The target was the transcriptional regulatory protein DegU from an unclassified member of the Bacteroidota. Its site consisted of a largely nonpolar helix face near the N-terminus and the neighboring loops, with charged residues around the edge.

Target sequence: MAIRIALADDHQLVRKGIRLLLESIEGFKVVAEAANGKELIEEIANINRLPDIALIDVNMPVMDGHETVSVLREKYPELRLIALSVNNDLHVIREMVRLGANAYLFKDSSPAVFRTVLQEVLDKGCYYDKQVIESLLIPENMINGHPTRNGYRNLIRSLSSRELEFIKFCCSELTYKEIADKMNISQRTVDGYRESVFDKLEVKSRTGLVLFAFNAGIYLPEN

Starting design, a 65-residue minibinder: EDPEELFEALWDFFRIIFRSEYRSERRGNDDDGDDDDRDFFEIMFSIVLALLEIFVELKKAEKEQ

Modelled complex:
């Protein structure tokens, strides 16, 4: 059964190229296309079956990618959201992750990179390059001498020891199924931890959770 | 020959055209009189996209057989 993709990009020729790339990959099908975020949201609402993944250009007229990711994340918590970008603007990537994007892709990536990111997002609900995520970390002294750990401390204290263990596994290469096995719990219980942790930490994707964990010092980026 | 290598080559050409279009947009937001260059890039996009579309359609037709 084909993986269903929705695509929004305001540049008609680029959008067609990305659609053709996606359709060249075994097992993927583009089921909705739009020139802006408003059209994308309308297209998704009008199809009978929710797409599995939405690819969302950052810069679009009428409704840009930032608002689009925010709206779709709120409306469809399980929809995977991938930001499409034309450059290595780390502030844009960080903001899109904070708004709920599961991953980012550069529009001129190779077909192999597209396939890898799509598959990782399907399997794990996240994709990040370790070097990119390290570049997204807030510098230790960025907050004008004000201790950032004060806010993190309160959030960390709200976590049970099992929730903290779950977060650390989320920073690994494990799928949620593999995390369930490692923790000796059901997949439904993993879903419960995910929902509780996302709510407590005000993160909106596993990628956002990983970024939080690195910034808060819960998990140090190693090897 | 390998059909995936042919698709990769066509996609690489698309990426070259895309990067040329991106550089032009990065320079400024006004259309400054390089209408021939923009028309050329759009024609090249269309040709490459047509070739890619033919490749994808032929691949789909083989699977349905």
């Amino acid at each position: 059964m084909a993986i269903r993709i929705a695509l929004a990009d305001d540049h008609q020729l680029v959008r067609k190229g990305i659609r053709l790339l996606l359709e060249s990959i075994e097992g993927f099908k583009v089921v909705a296309e739009a020139a802006n975020g408003k059209e994308l949201i309308e297209e998704i609402a009008n199809i009978n079956r929710l797409p599995d993944i939405a690819l969302i250009d950052v810069n679009m007229p009428v409704m840009d990618g930032h608002e689009t990711v925010s709206v779709l994340r709120e409306k469809y918590p399980e929809l995977r959201l991938i930001a499409l970008s034309v450059n290595n603007d780390l502030h844009v990537i960080r903001e899109m992750v904070r708004l709920g994007a599961n991953a980012y892709l550069f529009k001129d990536s190779s077909p192999a990179v597209f396939r890898t990111v799509l598959q990782e997002v399907l399997d794990k609900g996240c994709y990040y390059d370790k070097q990119v995520i390290e570049s997204l970390l807030i510098p230790e002294n960025m907050i004008n001498g004000h201790p950032t750990r004060n806010g993190y401390r309160n959030l960390i204290r709200s976590l049970s020891s099992r929730e903290l263990e779950f977060i650390k596994f989320c920073c690994s290469e494990l799928t949620y199924k593999e995390i369930a096995d490692k923790m000796n719990i059901s997949q439904r219980t993993v879903d419960g931890y995910r929902e509780s942790v996302f709510d407590k930490l005000e993160v909106k994707s596993r990628t956002g959770l990983v970024l939080f964990a690195f910034n808060a010092g819960i998990y140090l980026p190693e090897n | 020959e390998d059909p995936e290598e042919l698709f990769e080559a066509l996609w690489d050409f698309f990426r070259i055209i895309f990067r040329s279009e991106y550089r032009s947009e990065r320079r400024g937001n006004d259309d400054d009189g390089d209408d021939d260059d923009r028309d050329f890039f759009e024609i090249m996009f269309s040709i490459v996209l047509a070739l890619l579309e033919i490749f994808v359609e032929l691949k789909k037709a083989e699977k349905e057989q």

All structures and binding outcomes described here came from computation, and none was measured.

The binder met the site with two helices. On its first helix, Phe7, Trp11, Phe14 and Phe18 covered a stretch of the target that included Val14, Gly17, Leu21 and Pro111, while Arg15 and Arg19 reached the target's Asp108. Its second helix, from Phe45 to Lys63, ran along the target from Leu13 to Glu26. Each variant was built on the best design so far, initially the starting design, and compared with it.

The first variant, Phe45Asn with Lys59Asp, was a poorer predicted binder. On the binder's second helix, Phe45 had rested against the target's Leu13, and Lys59 had hydrogen-bonded to the backbone of the target's Ser24. The variant could not be placed reliably on the target. Asparagine offers little to a leucine, and aspartate would bring negative charge near the target's Glu23, so either mutation could have been responsible.

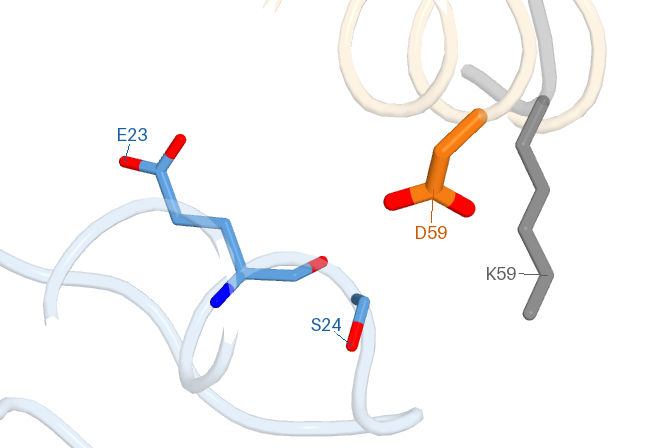
Lys59Asp near the target's Glu23 and Ser24, with the variant laid onto the earlier design's pose and the old side chain in gray, the new one in orange and target residues in blue. The close-ups each come from a single predicted structure, whose polar contacts are dashed; a bond that most other predictions lack is treated as absent in the text.

Val56Arg was predicted to be deleterious. The valine, on the second helix, had nestled among the target's Leu20, Glu23 and Ser24, and with arginine there was no dependable model of the complex. Although arginine can pair with glutamate, this spot probably suited a compact nonpolar side chain better than a long charged one.

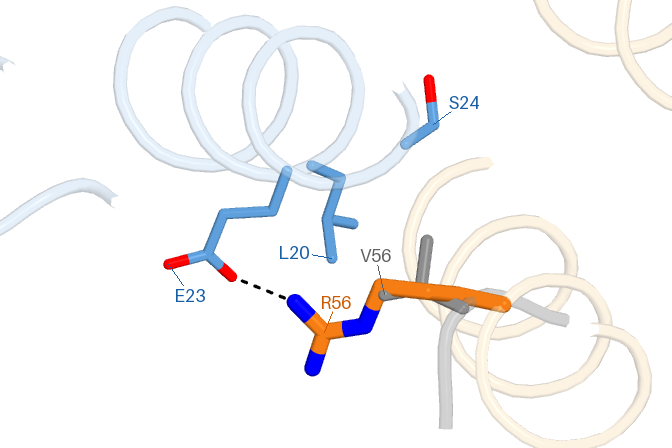
Val56Arg with the target's Leu20, Glu23 and Ser24.

Phe7Gly together with Phe18Lys scored below the starting design. Phe7 had covered the target's Leu21, Ser24 and Pro111, and Phe18 had lain against its Val14, Val86, Lys107 and Asp108. The variant's binding mode was uncertain. Removing two rings from the first helix presumably cost nonpolar packing, and glycine also tends to weaken helices.

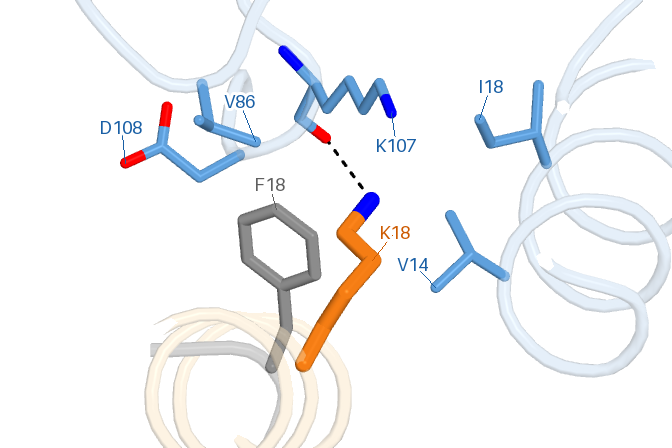
Phe18Lys with the target's Val14, Ile18, Val86, Lys107 and Asp108.

Arg19Leu on its own made a poorer predicted binder. The arginine had formed a salt bridge from the first helix to the target's Asp108, which leucine cannot do, and the variant had no well-defined placement. This suggested that the charge pair helped hold the helix against that target loop.

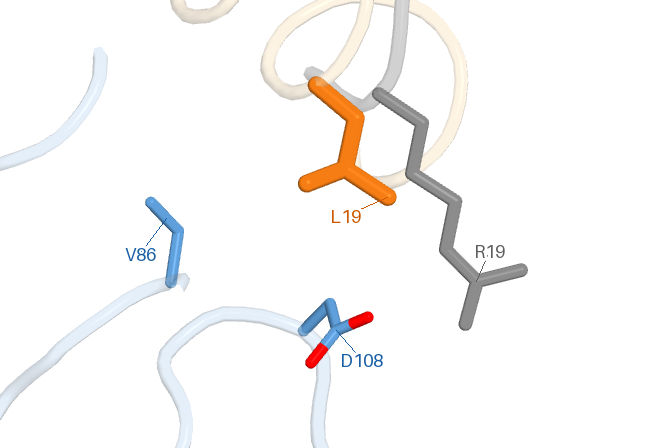
Arg19Leu with the target's Val86 and Asp108.

Leu58Gln was predicted to be neutral and was not kept. Neither side chain made a consistent contact with the target, which probably explained why this second-helix position tolerated a polar replacement.

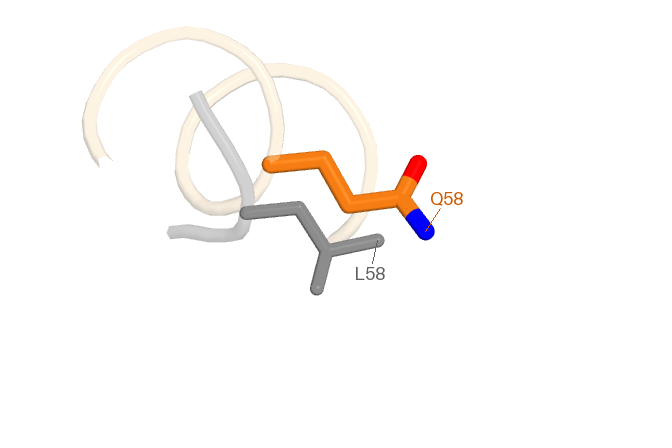
Leu58Gln, with no target residue close enough to be drawn.

The pair Phe7Val and Lys59Asn was predicted to be deleterious. No trustworthy complex emerged to show what became of Phe7's packing on the target's Leu21, Ser24 and Pro111, or of Lys59's hydrogen bond to that serine's backbone. Both replacements were shorter and may have fallen short of the target, but their effects could not be separated.

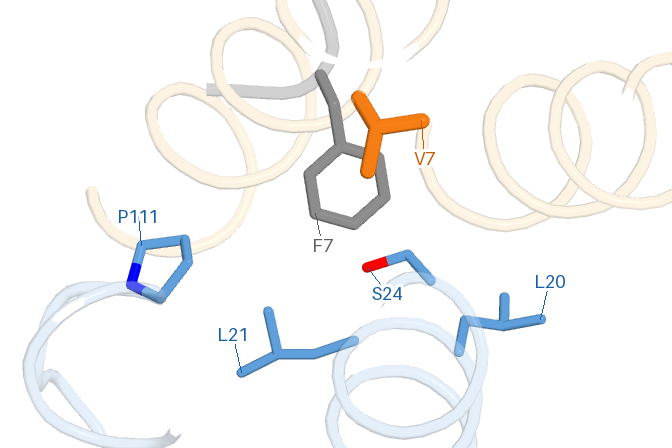
Phe7Val with the target's Leu20, Leu21, Ser24 and Pro111.

Phe45Met scored above the starting design and became the best design so far. Methionine packed against the target's Leu13 just as phenylalanine had, and the binder's Phe14 gained a contact with the target's Val14. A flexible nonpolar chain may have fitted the leucine more comfortably than a rigid ring, letting the neighboring helix settle. Unlike the asparagine tried earlier, it preserved the position's hydrophobic character.

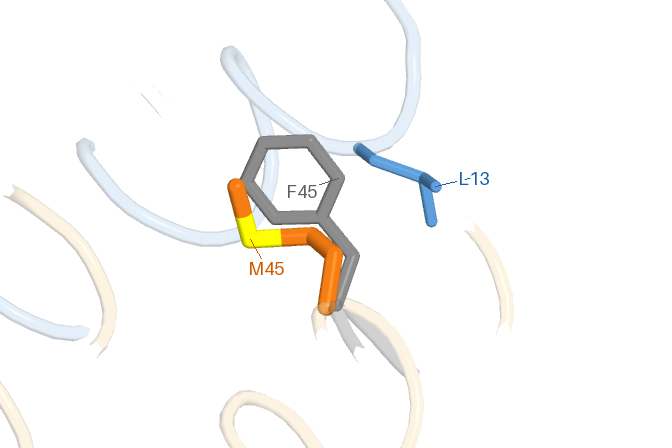
Phe45Met with the target's Leu13.

With Phe14Leu and Glu25Gln, the variant was a much poorer predicted binder than the Met45 design. The binder's Phe14 had lain over the target's Val14 and Gly17, whereas its Glu25 had no regular partner on the target. The variant's position could not be resolved. A glycine leaves room on a helix surface that a flat ring can cover, so losing the ring was the likelier cause, though it was not tested alone.

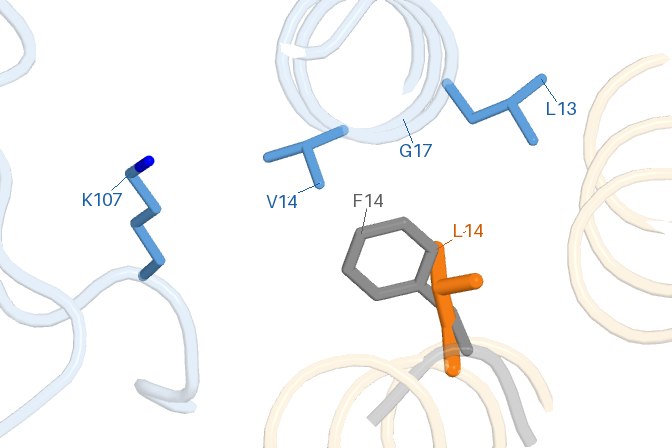
Phe14Leu with the target's Leu13, Val14, Gly17 and Lys107.

Phe18Ile combined with Glu53Asn scored below the best design so far. Phenylalanine had packed on the target's Val14, Lys107 and Asp108, but isoleucine only grazed these and Val86. On the second helix, Asn53 kept the glutamate's contact with the target's Leu20 and lost its salt bridge to the target's Lys16. The binder's Trp11 gained the target's Ile18, and its Lys63 paired with the target's Glu26, but these additions apparently did not offset the losses.

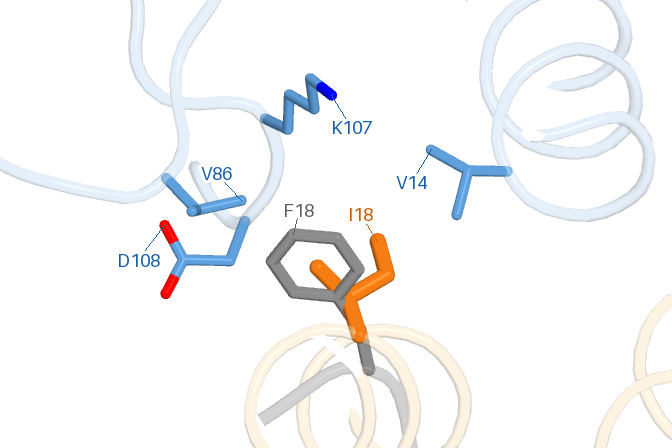
Phe18Ile with the target's Val14, Val86, Lys107 and Asp108.

Arg19Ala with Leu49Tyr was predicted to be strongly deleterious, and no reliable bound arrangement was found. Alanine removed the salt bridge to the target's Asp108, as leucine had before. Tyrosine put a large ring where the second helix's Leu49 had fitted against the target's Leu13 and Lys16, so crowding may have added to the damage.

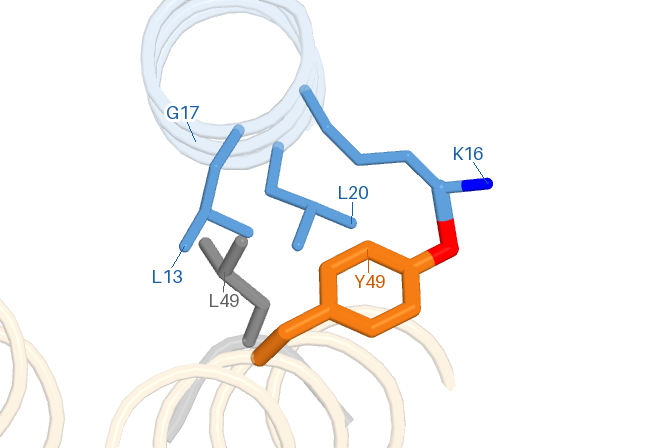
Leu49Tyr with the target's Leu13, Lys16, Gly17 and Leu20.

Phe18Met with Lys63Trp gave a better predicted binder, and both mutations were carried forward alongside Met45. Methionine maintained the packing on the target's Val14, Lys107 and Asp108 that isoleucine had loosened. Near the end of the second helix, Lys63 had only brushed the target's Glu26 in the preceding best design, whereas tryptophan spread across the target's Ser24, Ile25 and Glu26. Elsewhere, the binder's Tyr22 gained a hydrogen bond to the target's Lys107 and its Glu42 reached the target's Leu13, while its Phe14 lost the target's Val14. Broader coverage by tryptophan was a plausible source of the gain, but neither mutation was isolated.

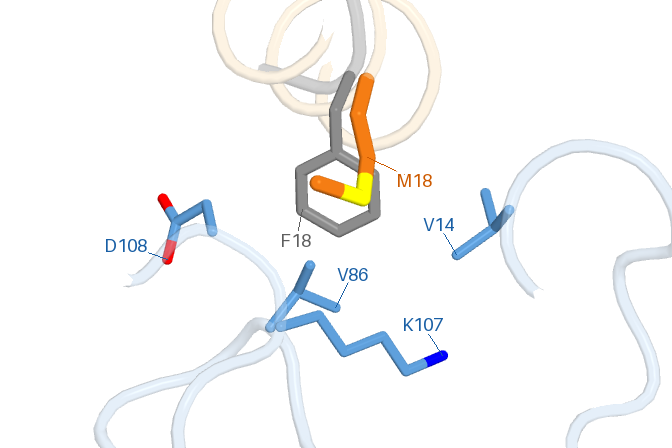
Phe18Met with the target's Val14, Val86, Lys107 and Asp108.

Phe7Val, this time with Glu53Ile, scored far below the new best design. The binder's Phe7 had been touching the target's Ser24, and its Glu53 had formed a salt bridge with the target's Lys16 while resting on Leu20. The variant could not be positioned with confidence. Isoleucine might suit a neighboring leucine but cannot pair with lysine, and valine again took bulk from the first helix, so both may have contributed.

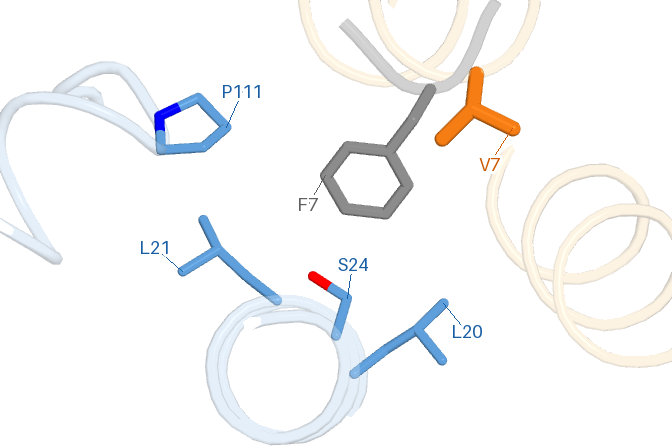
Phe7Val with the target's Leu20, Leu21, Ser24 and Pro111.

Glu8Val and Leu49His together made a much poorer predicted binder. Position 8, on the first helix, only skimmed the target's Pro111 with either side chain. Histidine kept the leucine's contacts with the target's Leu13 and Lys16, added Leu20, and hydrogen-bonded to the Leu13 backbone. The binder's Phe14 and Leu52 gained the target's Val14 and Leu20, respectively, while its Lys59 lost the hydrogen bond to the target's Ser24. These contacts did not explain so large a drop, although burying a polar ring among leucines may have been costly.

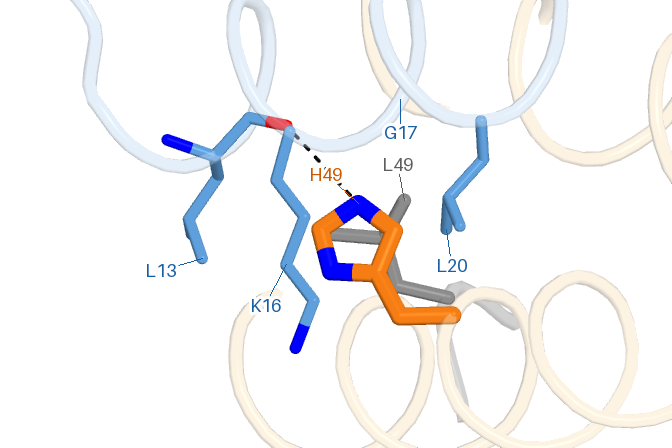
Leu49His with the target's Leu13, Lys16, Gly17 and Leu20.

The single mutation Arg15Phe was predicted to be strongly deleterious. From the first helix, arginine had hydrogen-bonded to the backbone of the target's Asp108 and packed against Asp108 and Ser109. Phenylalanine lay against the target's Lys107 and Asp108 but could not form that bond. This polar loop seemed to need a hydrogen-bond donor, for which nonpolar contact was a poor substitute.

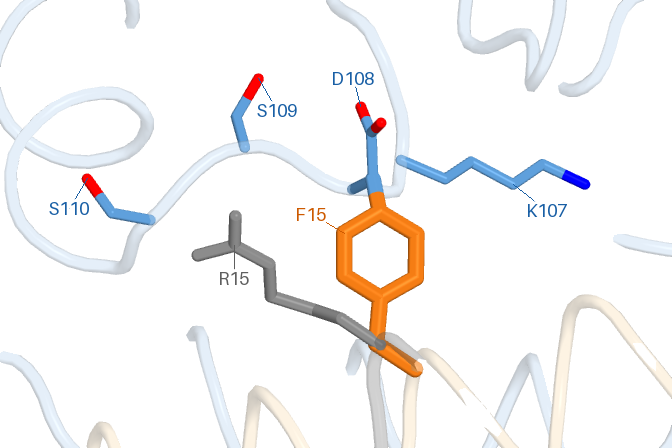
Arg15Phe with the target's Lys107, Asp108, Ser109 and Ser110.

A variant carrying Lys60Arg and Trp63Arg scored below the best design so far. Arg60 retained the lysine's salt bridge to the target's Glu23 but not its packing there, and the binder's Val56 also lost touch with that glutamate. Arg63 made no lasting contact where tryptophan had covered the target's Ser24, Ile25 and Glu26. This was consistent with a broad ring being more useful there than a positive charge, though the two mutations were confounded.

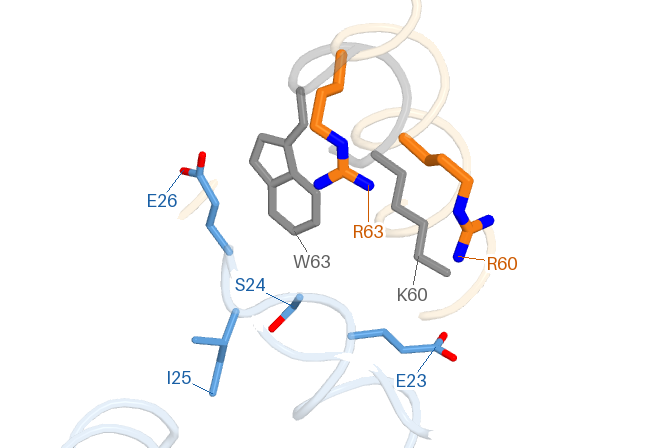
Trp63Arg and Lys60Arg with the target's Glu23, Ser24, Ile25 and Glu26.

Leu49Phe with Glu53Asn was a far poorer predicted binder. Phenylalanine extended the leucine's contacts from the target's Leu13 and Lys16 to Gly17 and Leu20, while Asn53 gave up the salt bridge to Lys16 and hardly reached Leu20. The binder's Tyr22 gained the target's Val14, and its Glu42 lost the target's Leu13. As with histidine, a ring at position 49 touched more of the target in a variant that fared worse. Crowding, the missing charge pair or both could have been the reason.

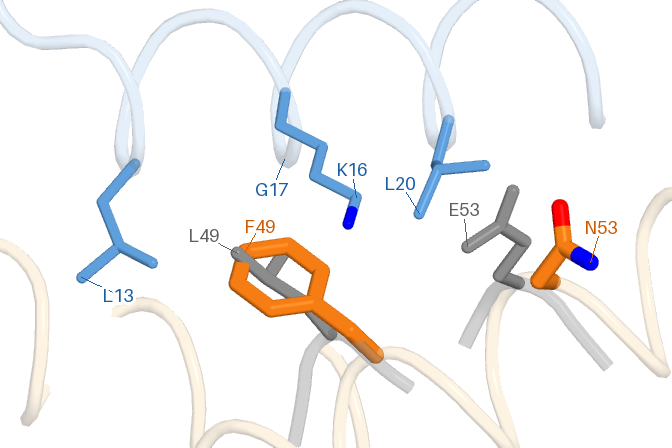
Leu49Phe and Glu53Asn with the target's Leu13, Lys16, Gly17 and Leu20.

Glu8Asn with Lys59Met was predicted to be beneficial, and both mutations were kept. Asn8 remained at the margin of the target's Pro111, as the glutamate had been. Met59 exchanged the lysine's backbone hydrogen bond for packing against the target's Ser24, and the binder's Phe7 gained the target's Leu20. Methionine may have offered reach and nonpolar surface that aspartate and asparagine lacked at position 59, although the gain could not be assigned to either mutation.

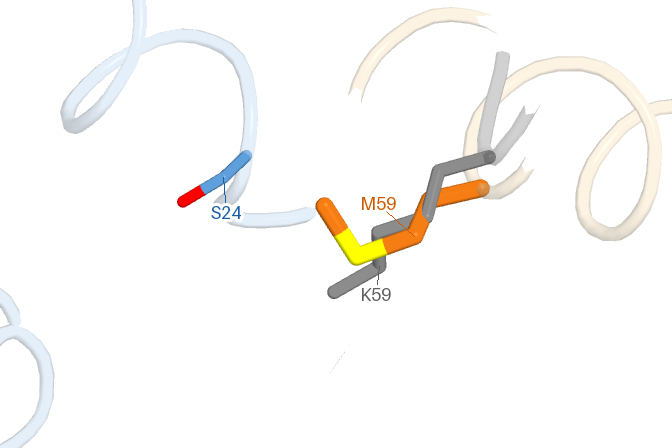
Lys59Met with the target's Ser24.

That variant was the best design overall, carrying Glu8Asn, Phe18Met, Phe45Met, Lys59Met and Lys63Trp. It scored far above the starting design, and its interface was modelled with confidence.

Final design: EDPEELFNALWDFFRIIMRSEYRSERRGNDDDGDDDDRDFFEIMMSIVLALLEIFVELMKAEWEQ

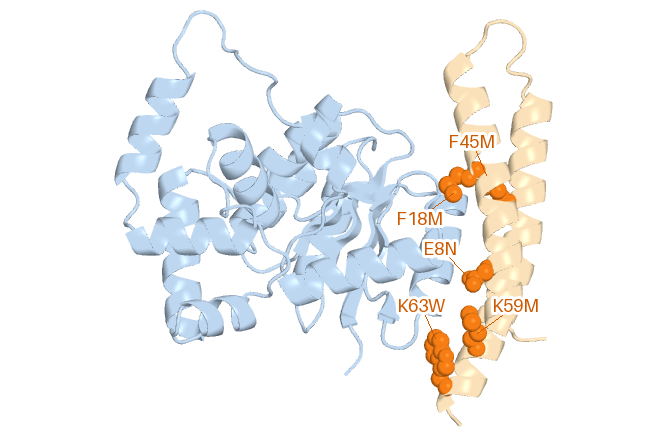
The whole final complex, with the target in pale blue, the binder in pale orange and the side chains that differ from the start as orange spheres.

Overall, the predictions favored nonpolar coverage of the target's helix face, bordered by polar partners. On the binder's first helix, that meant aromatic residues at positions 7, 11 and 14 over the target's Gly17, Leu20, Leu21 and Pro111, although Trp11 was never varied, and methionine at position 18 beside the target's Val14. Single mutations supported keeping Arg15 as a hydrogen-bond donor and Arg19 as a charge partner for the target's Asp108. On the second helix, they supported methionine at position 45 against the target's Leu13 and a compact valine at position 56 against its Leu20. With less certainty, paired mutations favored leucine at 49, glutamate at 53 opposite the target's Lys16, and methionine at 59 and tryptophan at 63 around the target's Ser24, with Lys60 still paired to its Glu23.

The predictions argued against nonpolar replacements for either arginine facing Asp108 and against arginine at position 56. Smaller side chains at 7 or 14, rings at 49 and loss of the charge at 53 also appeared only in poorer predicted binders, though always alongside another mutation.